Reading a minibinder's interface with dienelactone hydrolase

The starting design is a 66-residue minibinder with three strands and a helix, set against a dienelactone hydrolase from Actinomycetota. All structures and binding effects here are computed, so however plausible they seem, none has been measured.

Target sequence: MASSILPACVSREFSCWATRKTSPVTVWLRALARQMHGECGGPGVGAVGMCFTGGFALAMMVDDVLLAPVLSQPSLPFALSKRHKRDLGISDEDLAQVKARCAAEPELRLLGLRFSNDRLSPPERFQHLKEELGDSFVAVEIDSSPGNEWGNRKAAHSVLTEDLKDEPGHPTKDALDQVLALFREKLLTN

Starting binder: MKRFRFRLIRFPPSGGYIVAVIFTDDDDDEEEKEVSNRFLDKIEKELIRKENKKPVVIIIFFFRRR

Predicted complex (target, then binder):
Amino acid sequence: MASSILPACVSREFSCWATRKTSPVTVWLRALARQMHGECGGPGVGAVGMCFTGGFALAMMVDDVLLAPVLSQPSLPFALSKRHKRDLGISDEDLAQVKARCAAEPELRLLGLRFSNDRLSPPERFQHLKEELGDSFVAVEIDSSPGNEWGNRKAAHSVLTEDLKDEPGHPTKDALDQVLALFREKLLTN
Amino acid sequence: MKRFRFRLIRFPPSGGYIVAVIFTDDDDDEEEKEVSNRFLDKIEKELIRKENKKPVVIIIFFFRRR
Repeated sequence: MASSILPACVSREFSCWATRKTSPVTVWLRALARQMHGECGGPGVGAVGMCFTGGFALAMMVDDVLLAPVLSQPSLPFALSKRHKRDLGISDEDLAQVKARCAAEPELRLLGLRFSNDRLSPPERFQHLKEELGDSFVAVEIDSSPGNEWGNRKAAHSVLTEDLKDEPGHPTKDALDQVLALFREKLLTN
Repeated sequence: MKRFRFRLIRFPPSGGYIVAVIFTDDDDDEEEKEVSNRFLDKIEKELIRKENKKPVVIIIFFFRRR
């Protein structure tokens, strides 16, 4: 590429998403977002994390360049206990800054997506996000219980990719449309 | 052996970017890449092509191991 934005990022990443502590990867992702915004222009950036990376956009909200954060089936920390199921994967300091930002910007929204039967992305984590961020957190939960009317498999997990059914009226399609609407609102307005 | 791969997808006419950061333990991830590419194509089609004049930066993070 003639205009590389990331000069050879080959850092190893091995413990950050397996613990409840601030990840150096999220610091790096914030730097990436700032650099891309500086090179590209526009009002800011959108970010979508999925599964093991699903929670990373939350910590990125510390920076005001992130206008459209999406957490899709956030699966870290692993849901090994009642405490871990609620754990948001963010330091207390970063969470306090995110909460302050949400209070200062009442139009800011964090979009969360999960299947209701997904044990890898526990409902307690979304409940905790709602407790901390209130109306700023918009949860999209899609029925994947056994026998659900949508044909979602019991182990459905990947809302925007593998388990997406691109059919009018399907709740996974509606979830995708909500992500796109958030991006249009935040990234394509003057 | 935790590492990631970086893909930069440019749309020079609009100046917009989709940046895919792929975390992986595995050097062979063809099927996951195909599914991810369809999602990237949908973002591109709906946001970047329709809005040809506005630069858009979207960063998408994947993990390829299930």

The binder's third strand pairs with a target strand through backbone hydrogen bonds to Gly46 and Val48. Its first two strands lie against the target helix bearing Trp28 and Met36, while its own helix covers target Leu176, Leu180 and Phe183. Each variant is made from the running best, initially this design, and compared with it.

Would R3K+F6V+L47I+F62Y hurt how this binder sticks to the target? No, it is predicted to help, and the variant becomes the running best. In the first strand, Val6 rests on target Trp28, whereas Phe6 met target Leu6. Ile47 in the helix keeps leucine's contacts with target Leu180, Phe183, Arg184 and Leu188. Tyr62 stays on target Met50, and position 3 has no lasting contact. The new packing on tryptophan may help, but no edit can be credited alone.

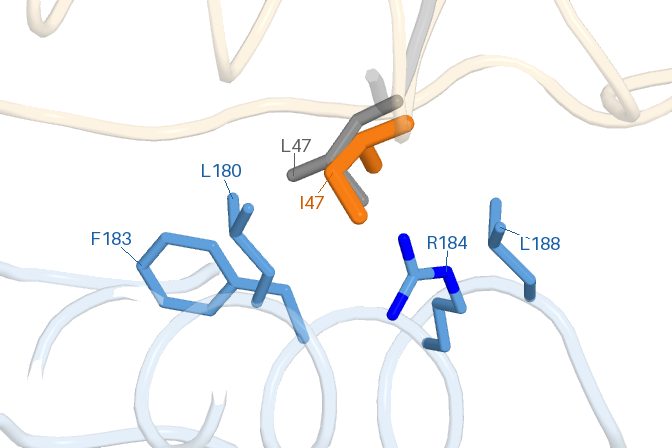
L47I beside target Leu180, Phe183, Arg184 and Leu188, with the old side chain gray, the new one orange and target residues blue. These views use one predicted model apiece and draw its polar contacts as dashes; the discussion ignores those that don't recur across predictions.

Is the effect of I47Y on affinity enhancing, neutral or detrimental? Detrimental, by prediction. Tyrosine touches the same target residues as isoleucine, but the binder's nearby Ile43 loses target Phe183 and its Phe39 loses target Val48. The bulky ring may keep the helix from seating closely. Ile47 stays.

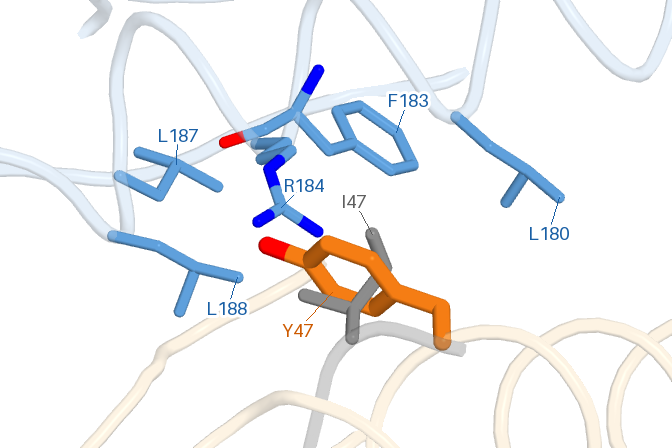
I47Y among target Leu180, Phe183, Arg184, Leu187 and Leu188.

Is the I47F+V56R+V57Y+I59T variant predicted to bind more strongly? No, it appears to bind far more weakly, and no reliable placement emerges. Before the edits, the binder's Val56 lies on target Leu187, while Val57 and Ile59 pair with the target strand and cover target Met36 and Ala33, respectively. Adding charge, bulk and polarity to this snug, greasy stretch probably spoils the fit, though the blame cannot be divided.

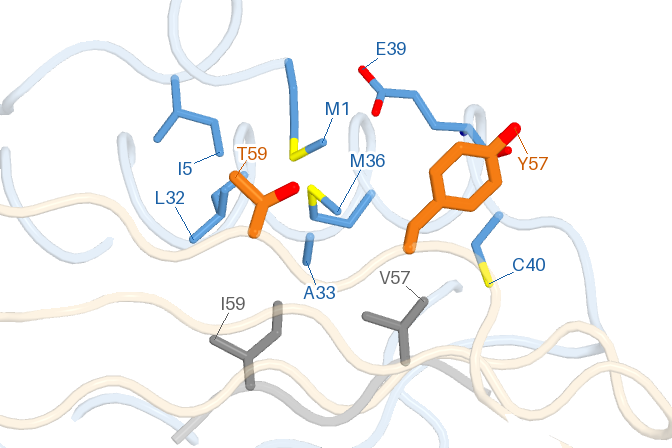
V57Y and I59T laid onto the earlier pose, near target Leu32, Ala33, Met36 and Cys40.

True or false: the I9T variant and the running best bind about equally? False; the variant is predicted to bind better and is carried forward. Neither side chain at this first-strand position holds a contact with the target. Elsewhere, binder Lys42 gains target Leu180 but nears the like-charged target Lys173, and binder Ile59 loses target Leu32. These contacts do not explain the gain.

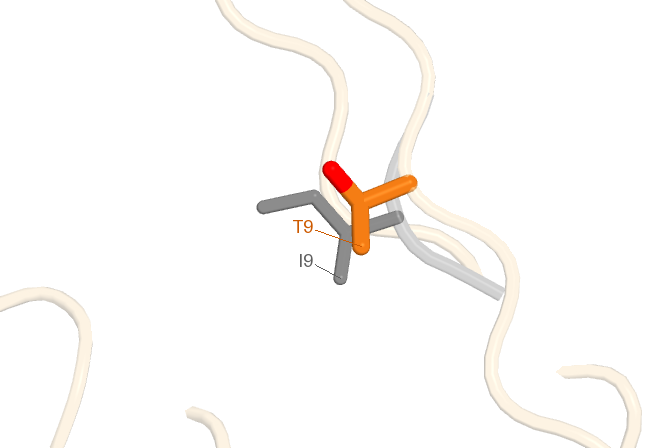
I9T, with no target residue near enough to draw.

Does M1V+V57I+F61L impair binding? Yes, modelled binding is impaired, and the edits are dropped. In the third strand, Phe61 fills a pocket lined by target Leu29, Thr53, Phe56, Ala57 and Met60. Leucine no longer reaches target Ala47, Ala57 or Met60, and a backbone hydrogen bond to target Met50 disappears. Ile57 adds target His37, and position 1 stays clear of the interface. An underfilled pocket is the likeliest cause.

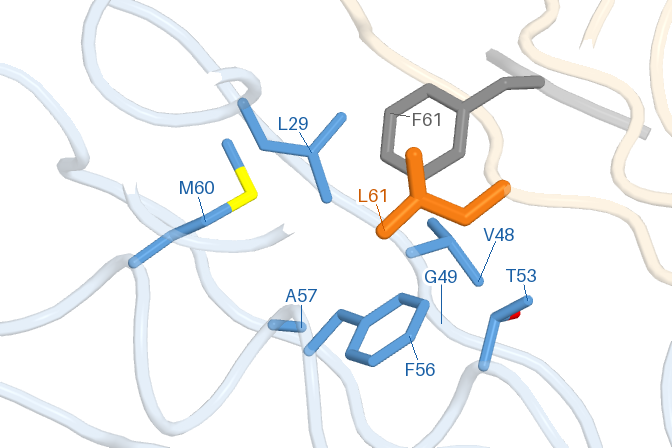
F61L amid target Leu29, Thr53, Phe56, Ala57 and Met60.

Does Y17L+S36T+F61H+Y62F improve binding, or is it a liability? It is a predicted liability. His61 makes new hydrogen bonds with target Thr53 but misses target Ala57 and Met60, suggesting that polar bonds are a poor trade for filling this hydrophobic pocket. Binder Thr36 also loses serine's contact with target Thr161. Leu17 keeps target Met36 and Cys40, and Phe62 keeps target Met50. The running best stands.

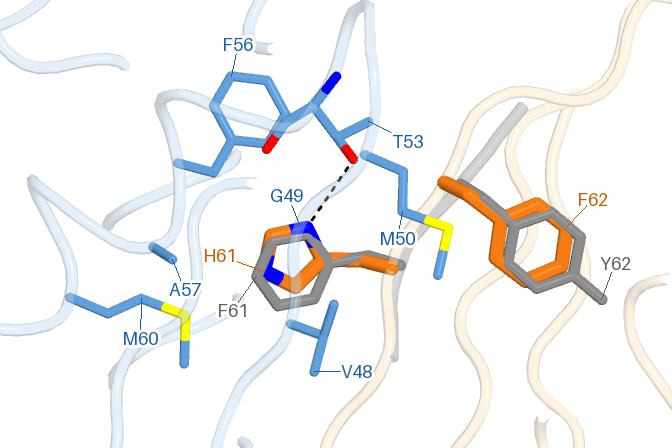
F61H and Y62F near target Met50, Thr53, Phe56, Ala57 and Met60.

Would G15A+S36L+E46L+I58Y hurt the binder's hold? Yes, it is predicted to hurt badly. Glu46 in the binder's helix forms a salt bridge with target Arg184; leucine gives that up to lie on target Leu180 and Phe183. Tyr58 keeps target Phe183 and Leu187, although its bulk may crowd them. Binder positions 15 and 36 lose light contacts. The missing charge pair is a plausible cause, but it is not isolated.

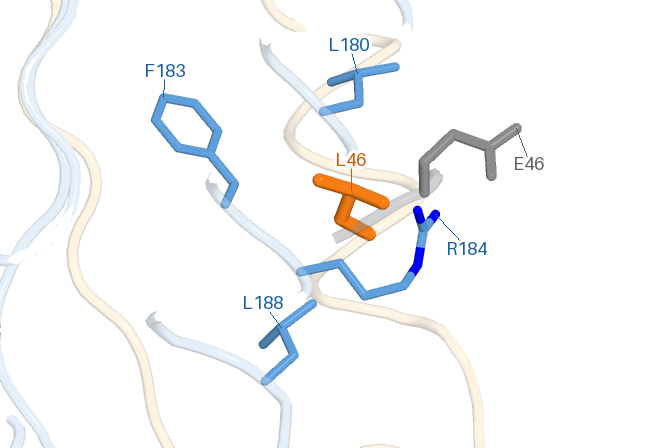
E46L beside target Leu180, Phe183, Arg184 and Leu188.

How should S36T+K42M+E46P+Y62F be classified: enhancing, neutral or detrimental? Strongly detrimental, as computed. The binder's helix loses both salt bridges, from Lys42 to target Asp166 and from Glu46 to target Arg184. Proline, which lacks a backbone amide hydrogen, may also distort the helix, and binder Phe39 comes away from target Val48 and Leu176. Thr36 again loses target Thr161, while Phe62 retains target Met50. None of these edits is kept.

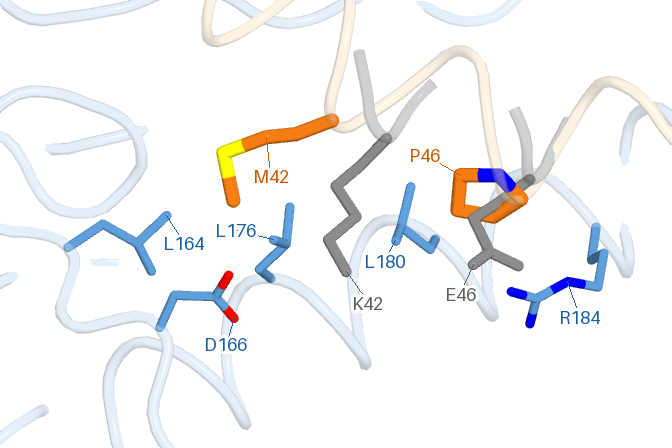
K42M and E46P facing target Leu164, Asp166, Leu176, Leu180 and Arg184.

Is F4I+L8I+I60V predicted to bind the target more strongly? Yes, it appears to, and it becomes the running best. Ile4 and Ile8 preserve contacts with target Trp28 and Met36, add target Ala18 and Phe14, and form backbone hydrogen bonds with target Cys16 and Arg12. Isoleucine favors extended backbones, which may help the first strand pair with this early stretch of the target. Val60, like the isoleucine it replaces, only grazes target Val48 and Met50.

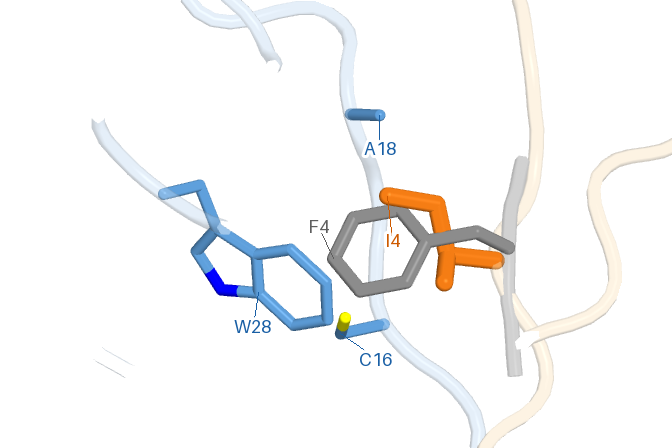
F4I near target Cys16, Ala18 and Trp28, with the old binder laid onto the new pose.

True or false: K3R+R10K+N37Q+K54I binds about as well as the running best? True, the predictions are about equal, so the running best stays. Loop residue 54 trades a hydrogen bond to target Asn190 for packing on target Cys40. Arg3 settles on target Trp17, Lys10 preserves a backbone bond to target Val10, and position 37 remains out of contact. These look like even exchanges at the rim.

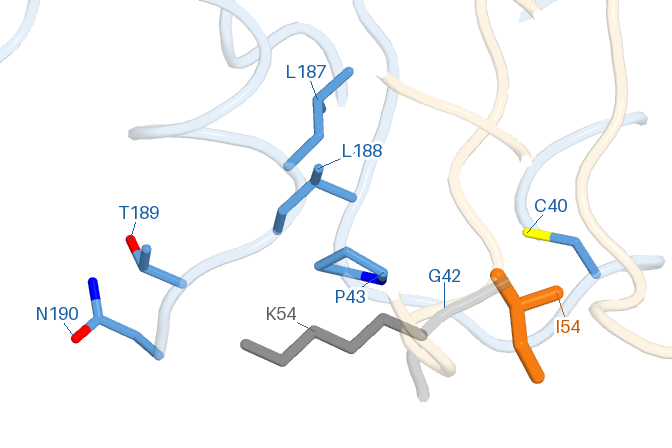
K54I near target Cys40, Leu187, Leu188 and Asn190.

Does K2I+V35A+E44Y+E51H impair binding? No, it improves predicted binding, and all four edits carry forward. Ala35 in the helix meets target Thr161 and Glu162, and His51 in the loop meets target Leu188, where neither predecessor had a steady partner. Ile2 loses a backbone bond to target Ala18, and position 44 touches nothing consistently. The small alanine may let the helix approach, but the pose also shifts, leaving the cause uncertain.

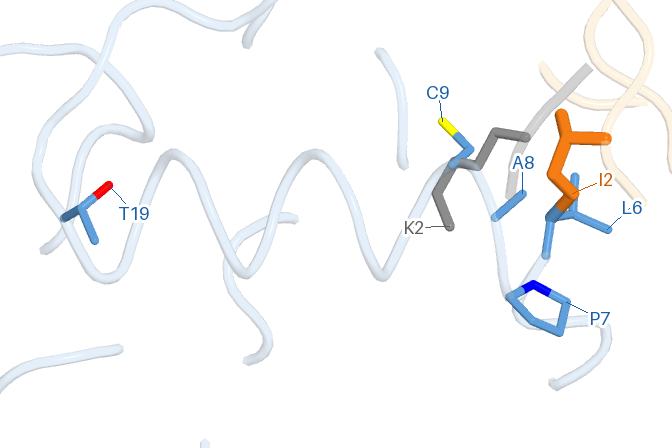
K2I near target Leu6, Pro7, Ala8, Cys9 and Thr19.

Is H51F+I58E+F61H an improvement or a liability? A severe liability in the prediction, with the binder adopting a different pose. Glu58 abandons the nonpolar target pair Phe183 and Leu187, and His61 leaves the pocket and merely brushes target Trp28. Phe51 still meets target Leu188. Burying a charge and a polar ring is probably too costly for the original arrangement to survive.

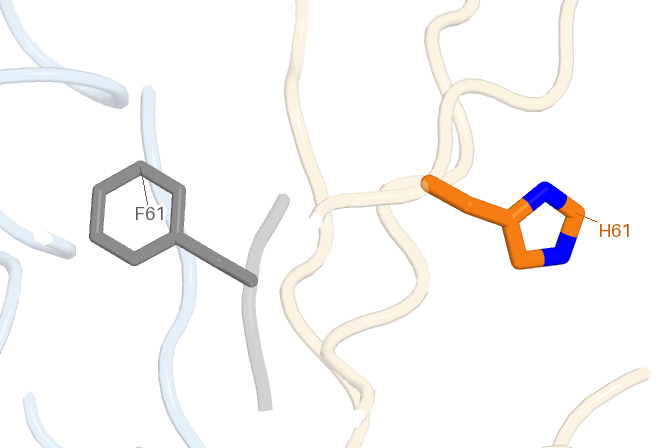
F61H with the old binder laid onto the new pose and no target residue close enough to draw.

Would G16S+P55K hurt binding? No, it should actually help, according to the model, and it becomes the running best. Lys55, just before the third strand, keeps proline's contact with target Cys40 and adds target Gly41. Ser16 skims target Cys40 as glycine did, and binder Phe61 regains its packing on target Thr53. Removing proline might ease the entry into the strand, though the contacts change little.

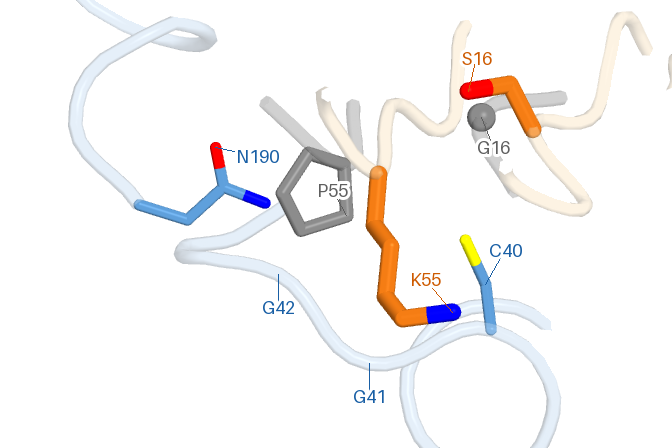
P55K and G16S near target Cys40, Gly41, Gly42 and Asn190.

Is K42R+N52P+V60L enhancing, neutral or detrimental? Neutral, by prediction, and it is not adopted. Lys42 now lies only on target Leu176; arginine adds target Leu180 and a salt bridge to target Asp166, but also approaches the positive target Lys173. Attraction and repulsion may cancel. Leu60 rests on target Val48, loop position 52 stays free, and binder Ile43 loses target Phe183.

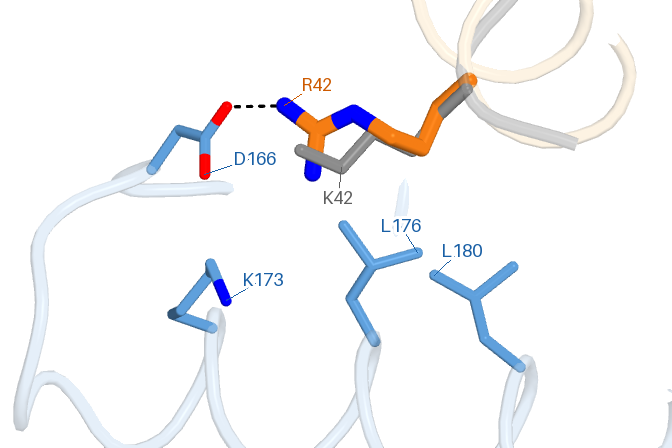
K42R among target Asp166, Lys173, Leu176 and Leu180.

Is F23H+I47W+K54L+F61I predicted to bind more strongly? No, it appears far weaker. Ile61 keeps the backbone bonds but loses much of the pocket, including target Ala57 and Met60. Nearby, His23 exchanges target Val25 for Phe56, and in the loop Leu54 loses target Asn190. Trp47 touches more of the target than isoleucine does, yet the salt bridge from binder Glu46 to target Arg184 breaks. Too little bulk at 61 and too much at 47 would fit the earlier variants.

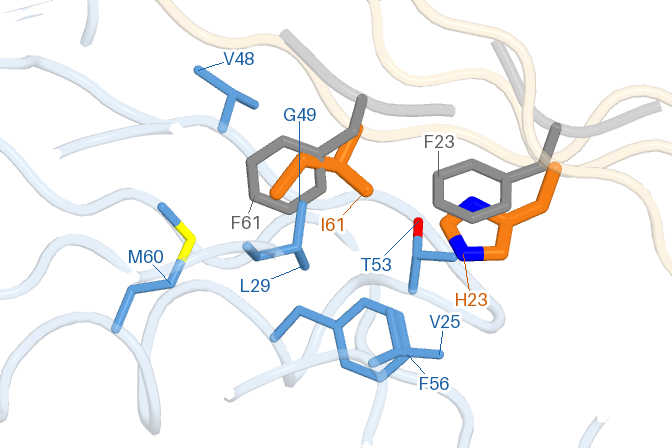
F61I and F23H near target Val25, Leu29, Thr53, Phe56 and Met60.

True or false: S36M+V56L+V57I and the running best bind about equally? True, as modelled, so the running best is retained. The larger binder side chains reach further: Met36 to target Met50, Leu56 to target Leu188 and Ile57 to target His37. Meanwhile, binder Phe39 loses target Val48 and Ile43 loses target Phe183, perhaps offsetting those additions. This tolerance of V57I also points to F61L as the trouble in their shared variant.

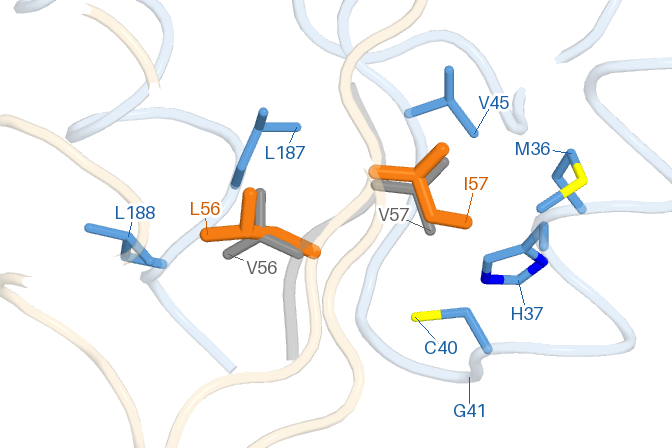
V57I and V56L near target Met36, His37, Cys40, Leu187 and Leu188.

Does F61S impair binding? Yes, predicted binding is severely impaired. The binder takes a different pose, with Ser61 against target Cys40 and the pocket contacts and backbone bonds of Phe61 gone. As a lone edit, this is the clearest evidence that the phenylalanine anchors the modelled interface.

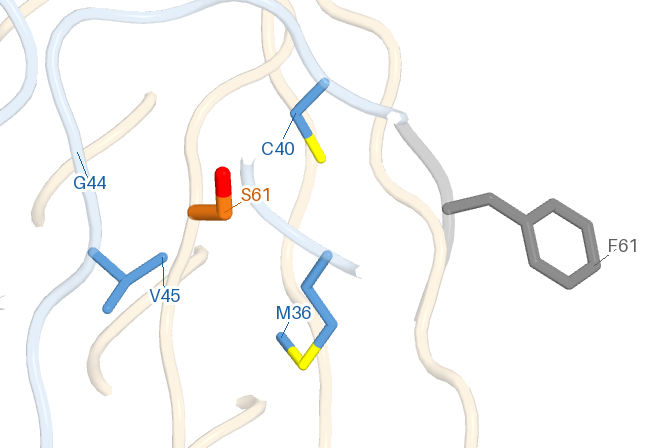
F61S near target Met36, Cys40, Gly44 and Val45, with the old binder laid onto the new pose.

The overall best is the design reached with G16S+P55K, which also carries R3K+F6V+L47I+F62Y, I9T, F4I+L8I+I60V and K2I+V35A+E44Y+E51H. It is predicted to bind far better than the start, with a confidently modelled interface.

Final binder: MIKIRVRITRFPPSGSYIVAVIFTDDDDDEEEKEASNRFLDKIYKEIIRKHNKKKVVIIVFYFRRR

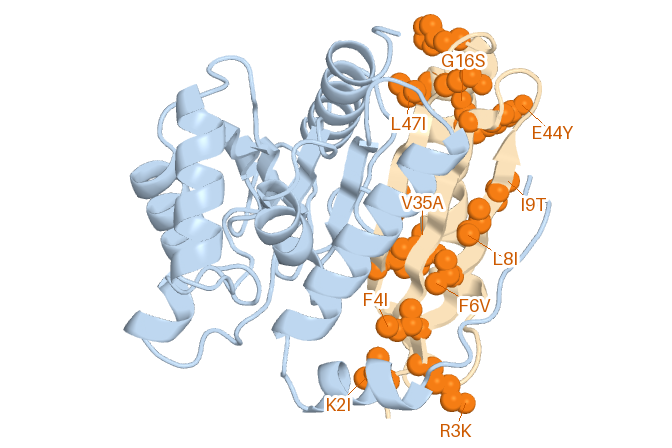
The final complex, with the target pale blue, the binder pale orange and side chains that differ from the start as orange spheres.

For this target, the predictions favor a binder strand that pairs with target Gly46, Val48 and Met50 and places phenylalanine at position 61, between target Leu29, Phe56, Ala57 and Met60. Every variant with a smaller or more polar residue there fares worse. Binder positions 56 to 59 suit aliphatic side chains, with modest enlargement tolerated at 56 and 57; variants bringing charge or aromatic bulk to this stretch fare badly.

On the binder's helix, the predictions favor Phe39 and Ile43 against the target's nonpolar surface, a compact isoleucine at 47 rather than a ring, and Glu46 paired with target Arg184, although that glutamate is only ever replaced alongside other edits. Lysine and arginine both appear acceptable at 42. In the first strand, branched aliphatic residues at 4, 6 and 8 accompany predicted gains and cover target Trp28 and Met36. The changes to avoid are emptying the phenylalanine pocket, burying polar groups, putting proline in the helix and adding bulk merely to touch more of the target.